Fitting a nanobody to a methyltransferase surface

This site on methylated-DNA--protein-cysteine methyltransferase, a DNA repair protein, poses a problem of mixed chemistry. Its helices and loops present arginines, glutamates and nonpolar side chains close together, so a binder has to cover greasy surface without stranding charged groups away from water.

The target sequence is: MTKFTEDVLEIIKMIPSGKVMTYGQIAALANNPRGARQVSRILHSMSGKHNLPWHRVINSKGTISLTGEPGYIQAEMLSGEGIDVINKKIDLKKHLYKFD

The starting nanobody is: EVQLVESGGRLVRTGGSLRLSCAASGRTSSVLVMGWFRQAPGKEREVVAAIQWNGARTWHADFVKGRFTISRDNAKNTVYLQMNSLKPEDTAVYYCAAMQFGDSGDDAEFYWGQGTQVTVSS

Folding the sequences together gives this model.
Amino acid sequence: MTKFTEDVLEIIKMIPSGKVMTYGQIAALANNPRGARQVSRILHSMSGKHNLPWHRVINSKGTISLTGEPGYIQAEMLSGEGIDVINKKIDLKKHLYKFD
Amino acid sequence: EVQLVESGGRLVRTGGSLRLSCAASGRTSSVLVMGWFRQAPGKEREVVAAIQWNGARTWHADFVKGRFTISRDNAKNTVYLQMNSLKPEDTAVYYCAAMQFGDSGDDAEFYWGQGTQVTVSS
């Protein structure tokens, strides 16, 4: 497993309930600011195995990109954590997790 | 890759109770969420309840809150839907579904069971 992959997994595992992070934000924190697609691929291949809170990762526009029923499930999981989700959109000012 | 077999659907009277079961087999290690959906004649399929595969976290649609409960048997790869206080509008085919990320895309996929008919009579 690469250093980038290890760092991405660790960052995703740390996202607290009630907060979200963007793919680009995670990539930047893992020292590859151009790696948002790689973050998506890691989330894609490893969420089941590592029990990742994949539902807490969204795009930079504050929207859920999953289509259809999977998108509705993600929205309901976030709402269950106290995140306001309206039309698959989340207020990043309110819910974005800042890794300081 | 994942096979899902539902059981337990039958005819019940208004106010009655019913438990649906869904047994999962095959490549279950990549499953993220299991859920129940329903589809009445002439209507779109709608999500009823969902459960996180590797945790205890559950979600229920507002139209079934207080009446339906999703649960999982950790030892048996089996998900249940306990249905209480049944109403005629709960009449539908109920589908078990498993969600995982697809191998080649950024999107997720659902694997579906065959469906089990629930009929609630007046």
């Amino acid at each position: 497993m690469t250093k980038f992959t290890e760092d991405v997994l660790e960052i995703i595992k740390m996202i607290p309930s009630g907060k979200v992070m963007t793919y680009g934000q995670i990539a930047a924190l893992a020292n590859n600011p151009r790696g948002a697609r790689q973050v998506s691929r890691i989330l894609h291949s490893m969420s089941g195995k590592h029990n990742l809170p994949w539902h807490r990762v969204i795009n930079s526009k504050g929207t859920i990109s999953l289509t259809g029923e999977p998108g509705y499930i993600q929205a309901e999981m976030l709402s269950g954590e106290g995140i306001d989700v309206i039309n698959k959109k989340i207020d990043l000012k309110k819910h974005l997790y800042k890794f300081d | 890759e994942v096979q899902l077999v539902e059981s337990g659907g039958r005819l019940v009277r208004t106010g009655g109770s019913l438990r649906l079961s869904c047994a999962a087999s095959g490549r279950t290690s990549s499953v993220l969420v299991m859920g129940w959906f329903r589809q009445a004649p002439g209507k779109e399929r709608e999500v009823v309840a969902a459960i996180q595969w590797n945790g205890a976290r559950t979600w229920h649609a507002d139209f079934v809150k207080g009446r339906f409960t999703i649960s999982r048997d950790n030892a048996k790869n089996t998900v249940y839907l306990q249905m209480n206080s049944l109403k005629p509008e709960d009449t539908a085919v109920y589908y078990c579904a498993a969600m995982q990320f697809g191998d080649s895309g950024d999107d997720a996929e659902f694997y579906w069971g065959q469906g089990t008919q629930v009929t609630v009579s007046s």

All structures and mutational effects here come from computation, not measurement. Residues are numbered sequentially along each chain, not by an antibody scheme, and CDR1 to CDR3 are the nanobody's binding loops. Each round mutates the best nanobody so far, called the parent, which stays in place unless a variant improves on it.

Round 1 makes Asp106His and Asp107Thr in CDR3, where the aspartates hydrogen-bond to target Ser40 and Thr67, respectively. Computed binding is about unchanged, and the parent stays. Both new side chains only graze the target, near His44 and Leu66. Since the hydrogen bonds go at no apparent net cost, they may be worth little more than bonds to water.

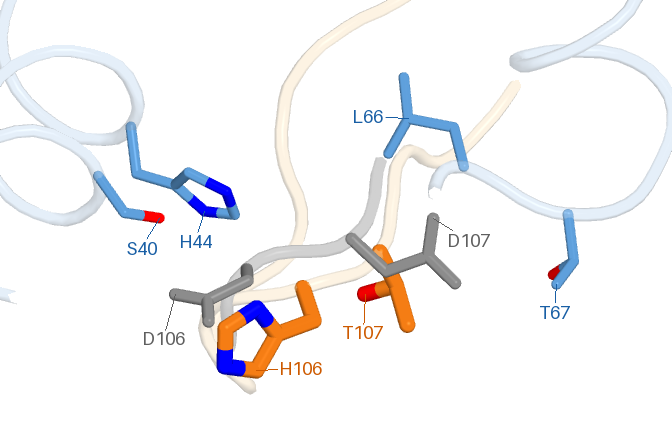
Asp106His and Asp107Thr, with old side chains in gray, new ones in orange, and target Ser40, His44, Leu66 and Thr67 in blue. Dashes in these pictures mark polar contacts in a single prediction; the description keeps to bonds found in a majority of the models.

Round 2 pairs Asp106Tyr with Phe110Leu in CDR3. Asp106 bonds to target Ser40, while Phe110 rests on target Glu69 and Pro70. The variant is predicted to bind far more tightly and becomes the parent. Tyr106 lies against target Arg41, and Leu110 keeps the phenylalanine's partners while adding target Ile73. Binder Val47 and Ala61 also reach target Glu76, and binder Trp59 bonds to target Glu81. The nanobody seems to seat better overall, though neither mutation can be credited alone.

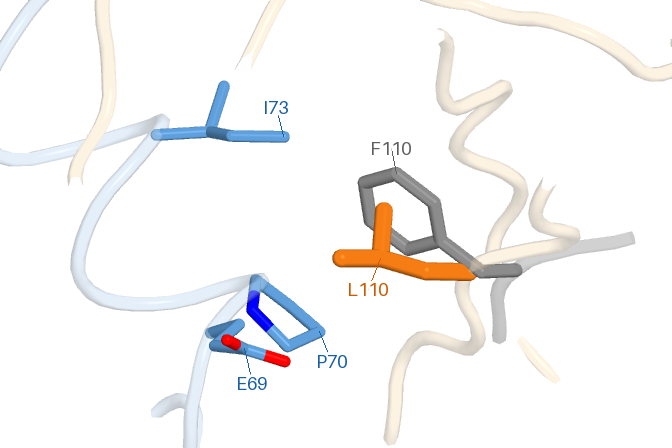
Phe110Leu beside target Glu69, Pro70 and Ile73.

Round 3 tries Arg57Tyr in CDR2 and Ser104Tyr in CDR3. Arg57 forms a salt bridge with target Glu81 but sits near the like charge of target Arg56; Ser104 makes a backbone hydrogen bond to target Arg41. The predicted effect is strongly negative. Tyr57 leans on target Met77 and bonds to its backbone, Tyr104 finds no stable partner, and binder Val47 loses its packing. Relieving the charge repulsion apparently does not repay the lost interactions.

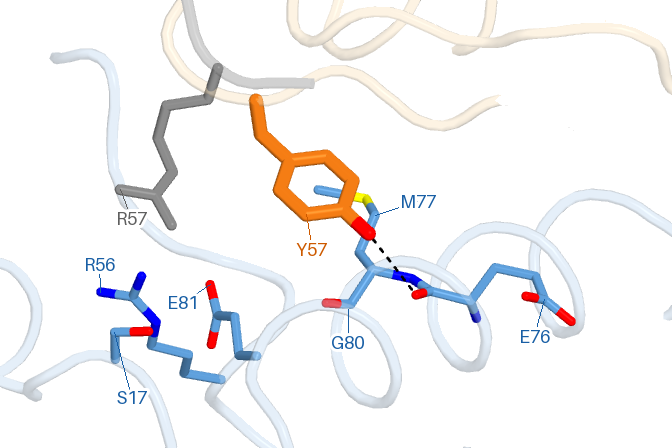
Arg57Tyr with target Arg56, Met77 and Glu81.

Round 4 introduces Asn54Tyr in CDR2 and Ala108Val in CDR3. Asn54 brushes target Asn51, and Ala108 sits against target Leu66 and Pro70. Computed binding goes down sharply. The complex cannot be modelled reliably, so there are no new contacts to interpret. Both side chains grow, making crowding a possible cause.

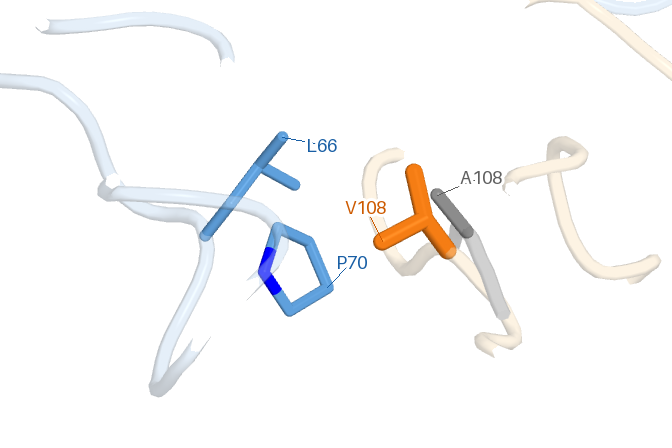
Ala108Val beside target Leu66 and Pro70.

Round 5 makes Phe101Trp and Ser104Asp in CDR3. Phe101 nestles among target His44, Ser47 and Trp54, and Ser104 has its backbone bond to target Arg41. The pair is expected to reduce affinity greatly. Trp101 retains target His44 and Trp54, reaches Leu66 and bonds to the Leu43 backbone, but Asp104 has no lasting contact. Farther away, binder Val47 and Trp59 lose interactions, so accommodating the larger ring may shift the whole nanobody.

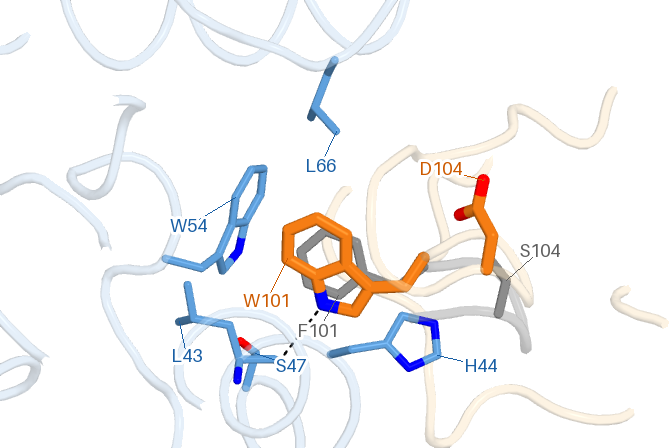
Phe101Trp and Ser104Asp with target Leu43, His44, Ser47, Trp54 and Leu66.

Round 6 changes CDR2 with Ala50Tyr and Arg57Lys. Ala50 scarcely reaches target Ile73, while Arg57 pairs with target Glu81. This design is predicted to bind more weakly. Tyr50 covers target Ile73 and Glu76, but Lys57 fails to keep the salt bridge, and another between binder Arg45 and target Glu69 disappears. Keeping a positive charge, it seems, need not keep the geometry of an ion pair.

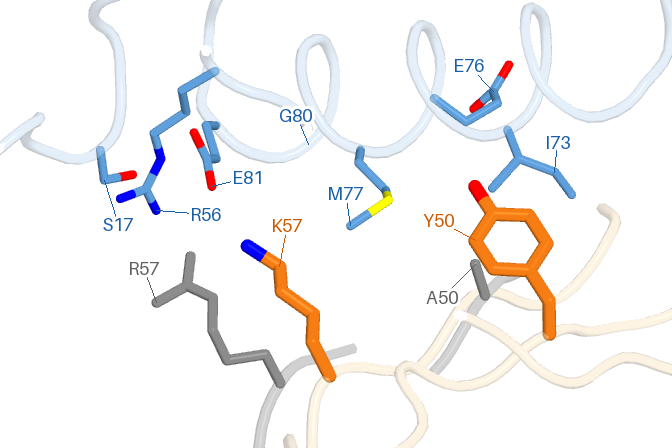
Arg57Lys and Ala50Tyr near target Ile73, Glu76, Gly80 and Glu81.

Round 7 combines Trp59Leu in CDR2 with Tyr106Trp. Trp59 lies over target Met77 and Gly80, hydrogen-bonding to Glu81 and the Met77 backbone; Tyr106 contacts target Arg41. The mutations are predicted to impair binding severely. Leu59 instead meets target Ile73 and Glu76, and Trp106 meets target Arg37 and Ser40. Leucine lacks the indole's breadth and hydrogen-bond donor, which plausibly explains part of the loss.

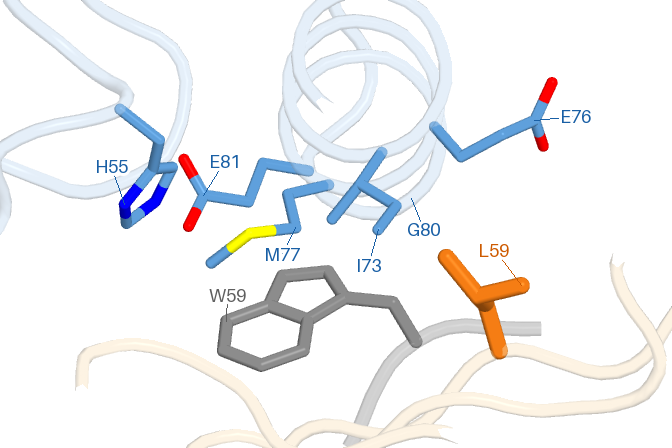
Trp59Leu with target Ile73, Glu76, Met77, Gly80 and Glu81.

Round 8 tries Gly105Pro and Asp107Thr in CDR3. Gly105 makes a backbone hydrogen bond to target His44, and Asp107 now only skims target His44 and Leu66. Computed binding goes up, and both mutations pass into the new parent. Pro105 rests on target Arg37, while Thr107 remains peripheral. Binder Gly102 now bonds to target His44, and binder Phe101 reaches target Leu43. Proline restricts the backbone and may hold the loop in a useful shape, although its effect is not isolated.

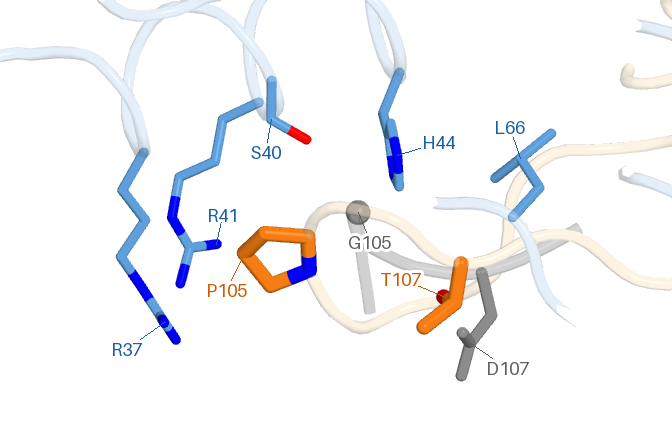
Gly105Pro and Asp107Thr near target Arg37, His44 and Leu66.

Round 9 makes Gly102Asp and Tyr106Phe. Gly102 has its backbone bond to target His44. In this parent, Tyr106 fits against target Tyr23, Ser40 and Ser65, bonds to the Arg37 backbone, and uses its own backbone to bond to Ser40 and His44. The predicted effect is negative. Asp102 preserves the glycine's bond, and Phe106 keeps everything except the link to target Arg37. That suggests the tyrosine hydroxyl matters, though the added charge could also cost something.

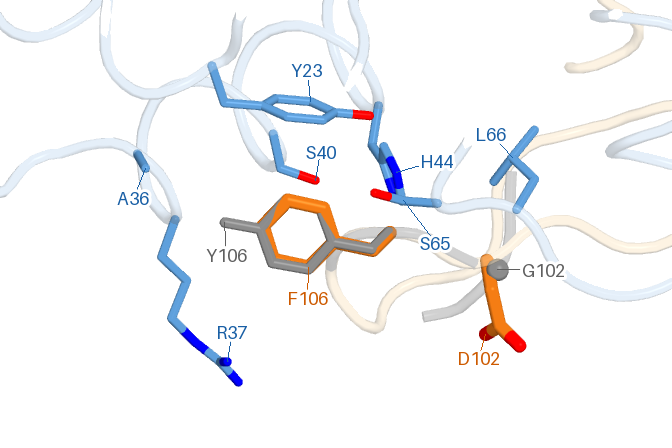
Tyr106Phe and Gly102Asp with target Tyr23, Arg37, Ser40, His44 and Ser65.

Round 10 pairs Phe101Leu with Leu110Met. Phe101 contacts target Leu43, His44 and Trp54, and Leu110 contacts target Glu69, Pro70 and Ile73. The variant is predicted to bind much more weakly. Leu101 no longer reaches target Leu43, Met110 leaves target Glu69, and the salt bridge from binder Arg45 breaks. Both replacements are nonpolar, so shape probably matters here beyond simple greasiness.

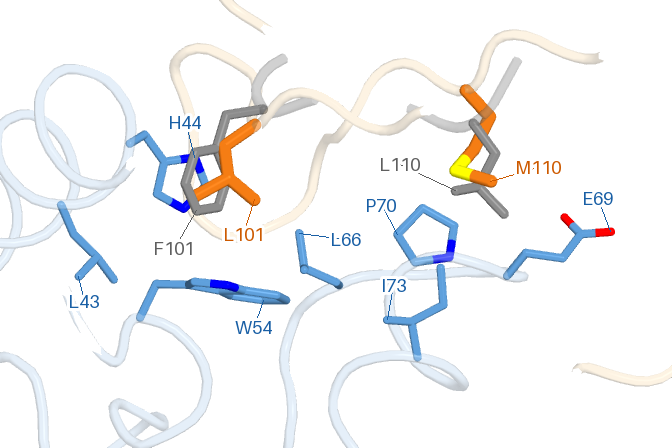
Phe101Leu and Leu110Met with target Leu43, His44, Trp54, Glu69, Pro70 and Ile73.

Round 11 introduces Phe101Ser and Gly102Arg, changing the ring that meets target Leu43, His44 and Trp54 and the neighbor whose backbone bonds to His44. Computed binding goes down steeply. No trustworthy arrangement of the two proteins emerges, so contacts cannot explain the result. Removing a large nonpolar group and putting a bulky charge beside it could each disrupt the fit.

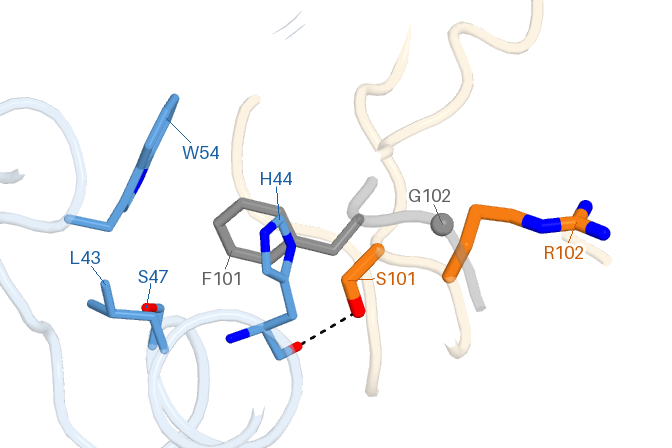
Phe101Ser and Gly102Arg near target Leu43, His44, Ser47 and Trp54.

Round 12 tries Val31Ile in CDR1 and Tyr106Asp. Val31 has no consistent target partner, whereas Tyr106 has its network around target Tyr23, Arg37, Ser40, His44 and Ser65. These changes are expected to reduce affinity. Ile31 stays uninvolved, Asp106 merely brushes target Ser65 and Leu66, and binder Pro105 comes off target Arg37. The contacts point toward the missing tyrosine, though an indirect effect of Ile31 is not excluded.

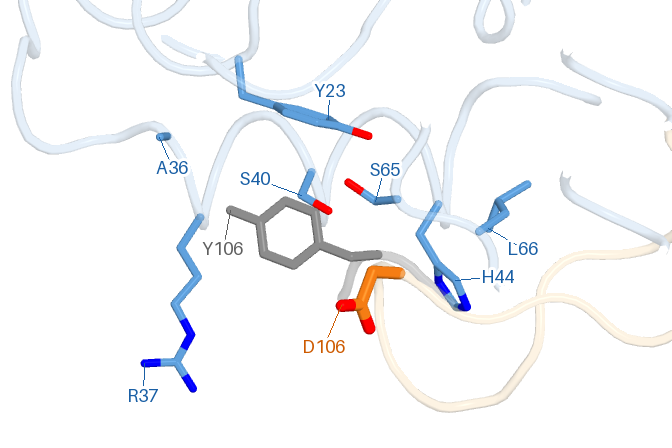
Tyr106Asp with target Tyr23, Arg37, Ser40, Ser65 and Leu66.

Round 13 makes Glu109Leu and Leu110Asn in CDR3. Glu109 lightly touches target Pro70, and Leu110 spans target Glu69, Pro70 and Ile73. The pair is predicted to impair binding. Leu109 stays marginal, Asn110 retains only target Pro70, and binder Arg45 again loses its salt bridge. A polar amide is probably a poor cover for this largely nonpolar patch.

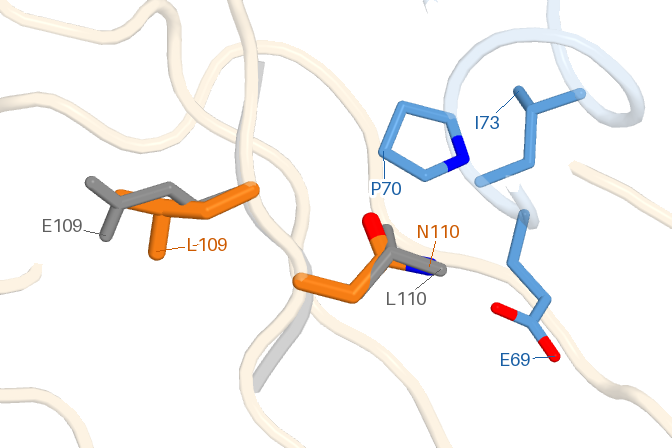
Leu110Asn and Glu109Leu beside target Glu69, Pro70 and Ile73.

Round 14 combines Asn54His and Trp59Tyr. Asn54 makes a backbone hydrogen bond to target Asn51, while Trp59 lies on target Met77 and bonds to its backbone and to Glu81. The predicted effect is roughly neutral, so the parent is kept. His54 only grazes target Gly48 and Asn51, but Tyr59 covers target Glu76 and Met77 and still bonds to Glu81, with which binder Arg57 regains a salt bridge. Another aromatic hydrogen-bond donor can apparently stand in for tryptophan.

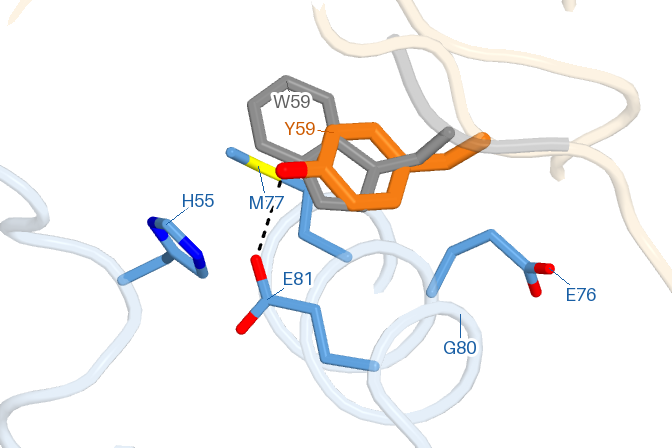
Trp59Tyr with target Glu76, Met77 and Glu81.

Round 15 tries Asn54Gln and Arg57Met. Both original residues hydrogen-bond with target Asn51, and Arg57 remains close to target Arg56. Computed binding goes down. Gln54 makes only glancing contact, Met57 settles against target Met77 and Glu81, and binder Ala61 loses its bond to target Glu76. The lost polar interactions may outweigh any relief from removing a repulsive charge.

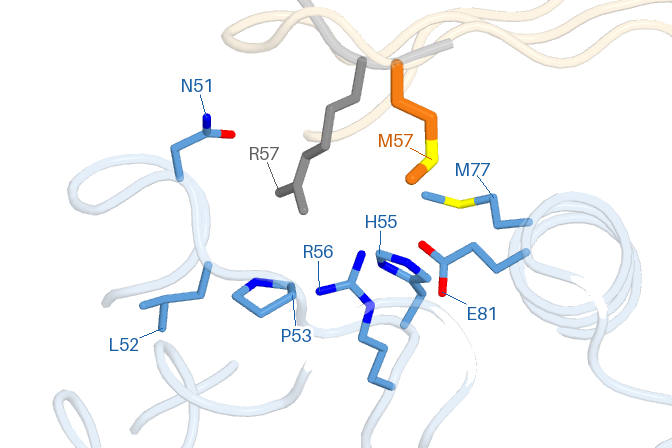
Arg57Met near target Asn51, Arg56, Met77 and Glu81.

Round 16 introduces Met99Tyr and Ala108Tyr in CDR3. Met99 lies against target Trp54 and Pro70, and Ala108 against target Leu66 and Pro70. The mutations are expected to reduce affinity by a large margin. The nanobody's placement becomes too uncertain to read contacts. As in round 4, position 108 grows, which hints at limited room, but each time a second mutation clouds the cause.

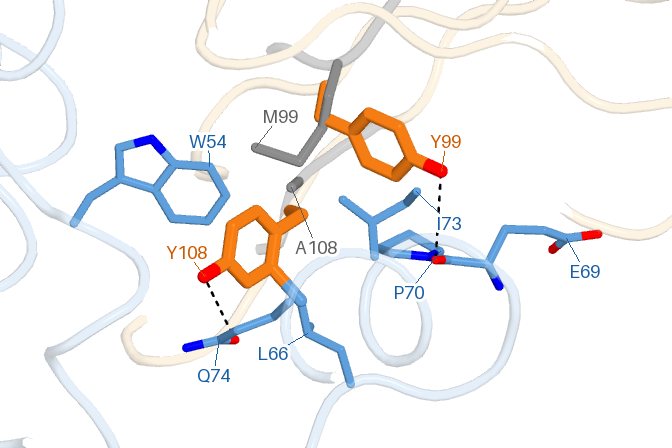
Met99Tyr and Ala108Tyr with target Trp54, Leu66 and Pro70.

Round 17 makes Phe101Tyr and Pro105Asn. Phe101 sits among target Leu43, His44 and Trp54, and Pro105 rests on target Arg37. The predicted effect is large and negative. Tyr101 loses target Trp54, Asn105 has only faint contacts, and binder Tyr106 gives up its bonds to target Arg37 and Ser40. A hydroxyl in nonpolar surroundings, a looser loop, or both could be responsible.

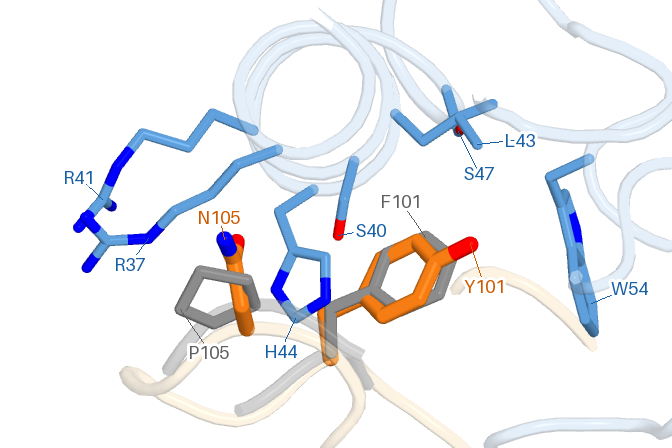
Phe101Tyr and Pro105Asn with target Arg37, Ser40, Leu43, His44 and Trp54.

Round 18 pairs Gly55Lys in CDR2 with Phe101Pro. Gly55 just reaches target Asn51, and Phe101 occupies its place by target Leu43, His44 and Trp54. This variant is predicted to bind far more weakly. Lys55 lies along target Asn51, but Pro101 retains only target His44, and binder Pro105 and Tyr106 both lose their hold on target Arg37. Proline here probably leaves space unfilled and distorts the loop.

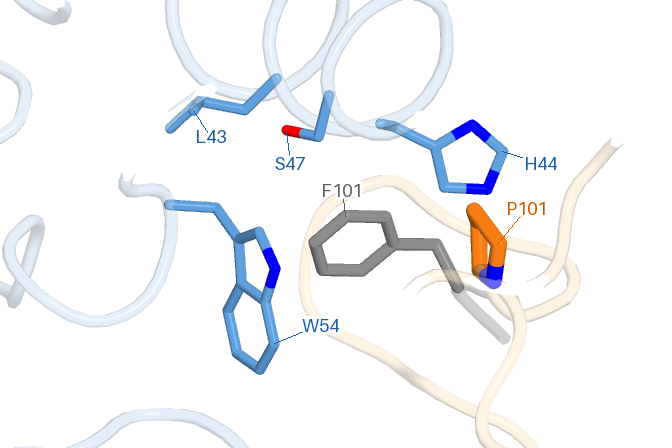
Phe101Pro beside target Leu43, His44, Ser47 and Trp54.

The best design overall is the parent made in round 8. It carries Gly105Pro, Asp106Tyr, Asp107Thr and Phe110Leu, all in CDR3, and is predicted to bind far more tightly than the starting nanobody.

Its sequence is: EVQLVESGGRLVRTGGSLRLSCAASGRTSSVLVMGWFRQAPGKEREVVAAIQWNGARTWHADFVKGRFTISRDNAKNTVYLQMNSLKPEDTAVYYCAAMQFGDSPYTAELYWGQGTQVTVSS

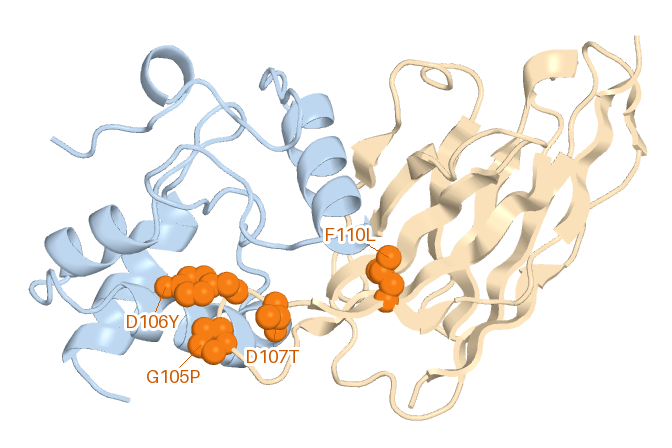
The whole final complex, with the target in pale blue, the binder in pale orange, and side chains that differ from the start as orange spheres.

Because the mutations come in pairs, preferences at single positions remain inferences. The predictions favor a closely fitted CDR3, with phenylalanine at 101 against target Leu43, His44 and Trp54; every variant replacing it fares much worse. They favor proline at 105 beside target Arg37, tyrosine at 106 for both its ring and its hydroxyl, a small residue at 108, and leucine at 110 over target Pro70 and Ile73. Binder position 107 appears to contribute little direct contact.

Outside CDR3, the predictions favor an aromatic hydrogen-bond donor at 59, tryptophan or tyrosine, facing target Met77 and Glu81, and arginine at 57 despite the positive charge nearby. The framework takes part too, with binder Arg45 pairing with target Glu69 and binder Val47 resting on target Tyr72, Ile73 and Glu76. The changes to avoid are added bulk at 108, small polar residues at 101, 106 or 110, and swaps that gain a local contact while unseating the rest of the interface.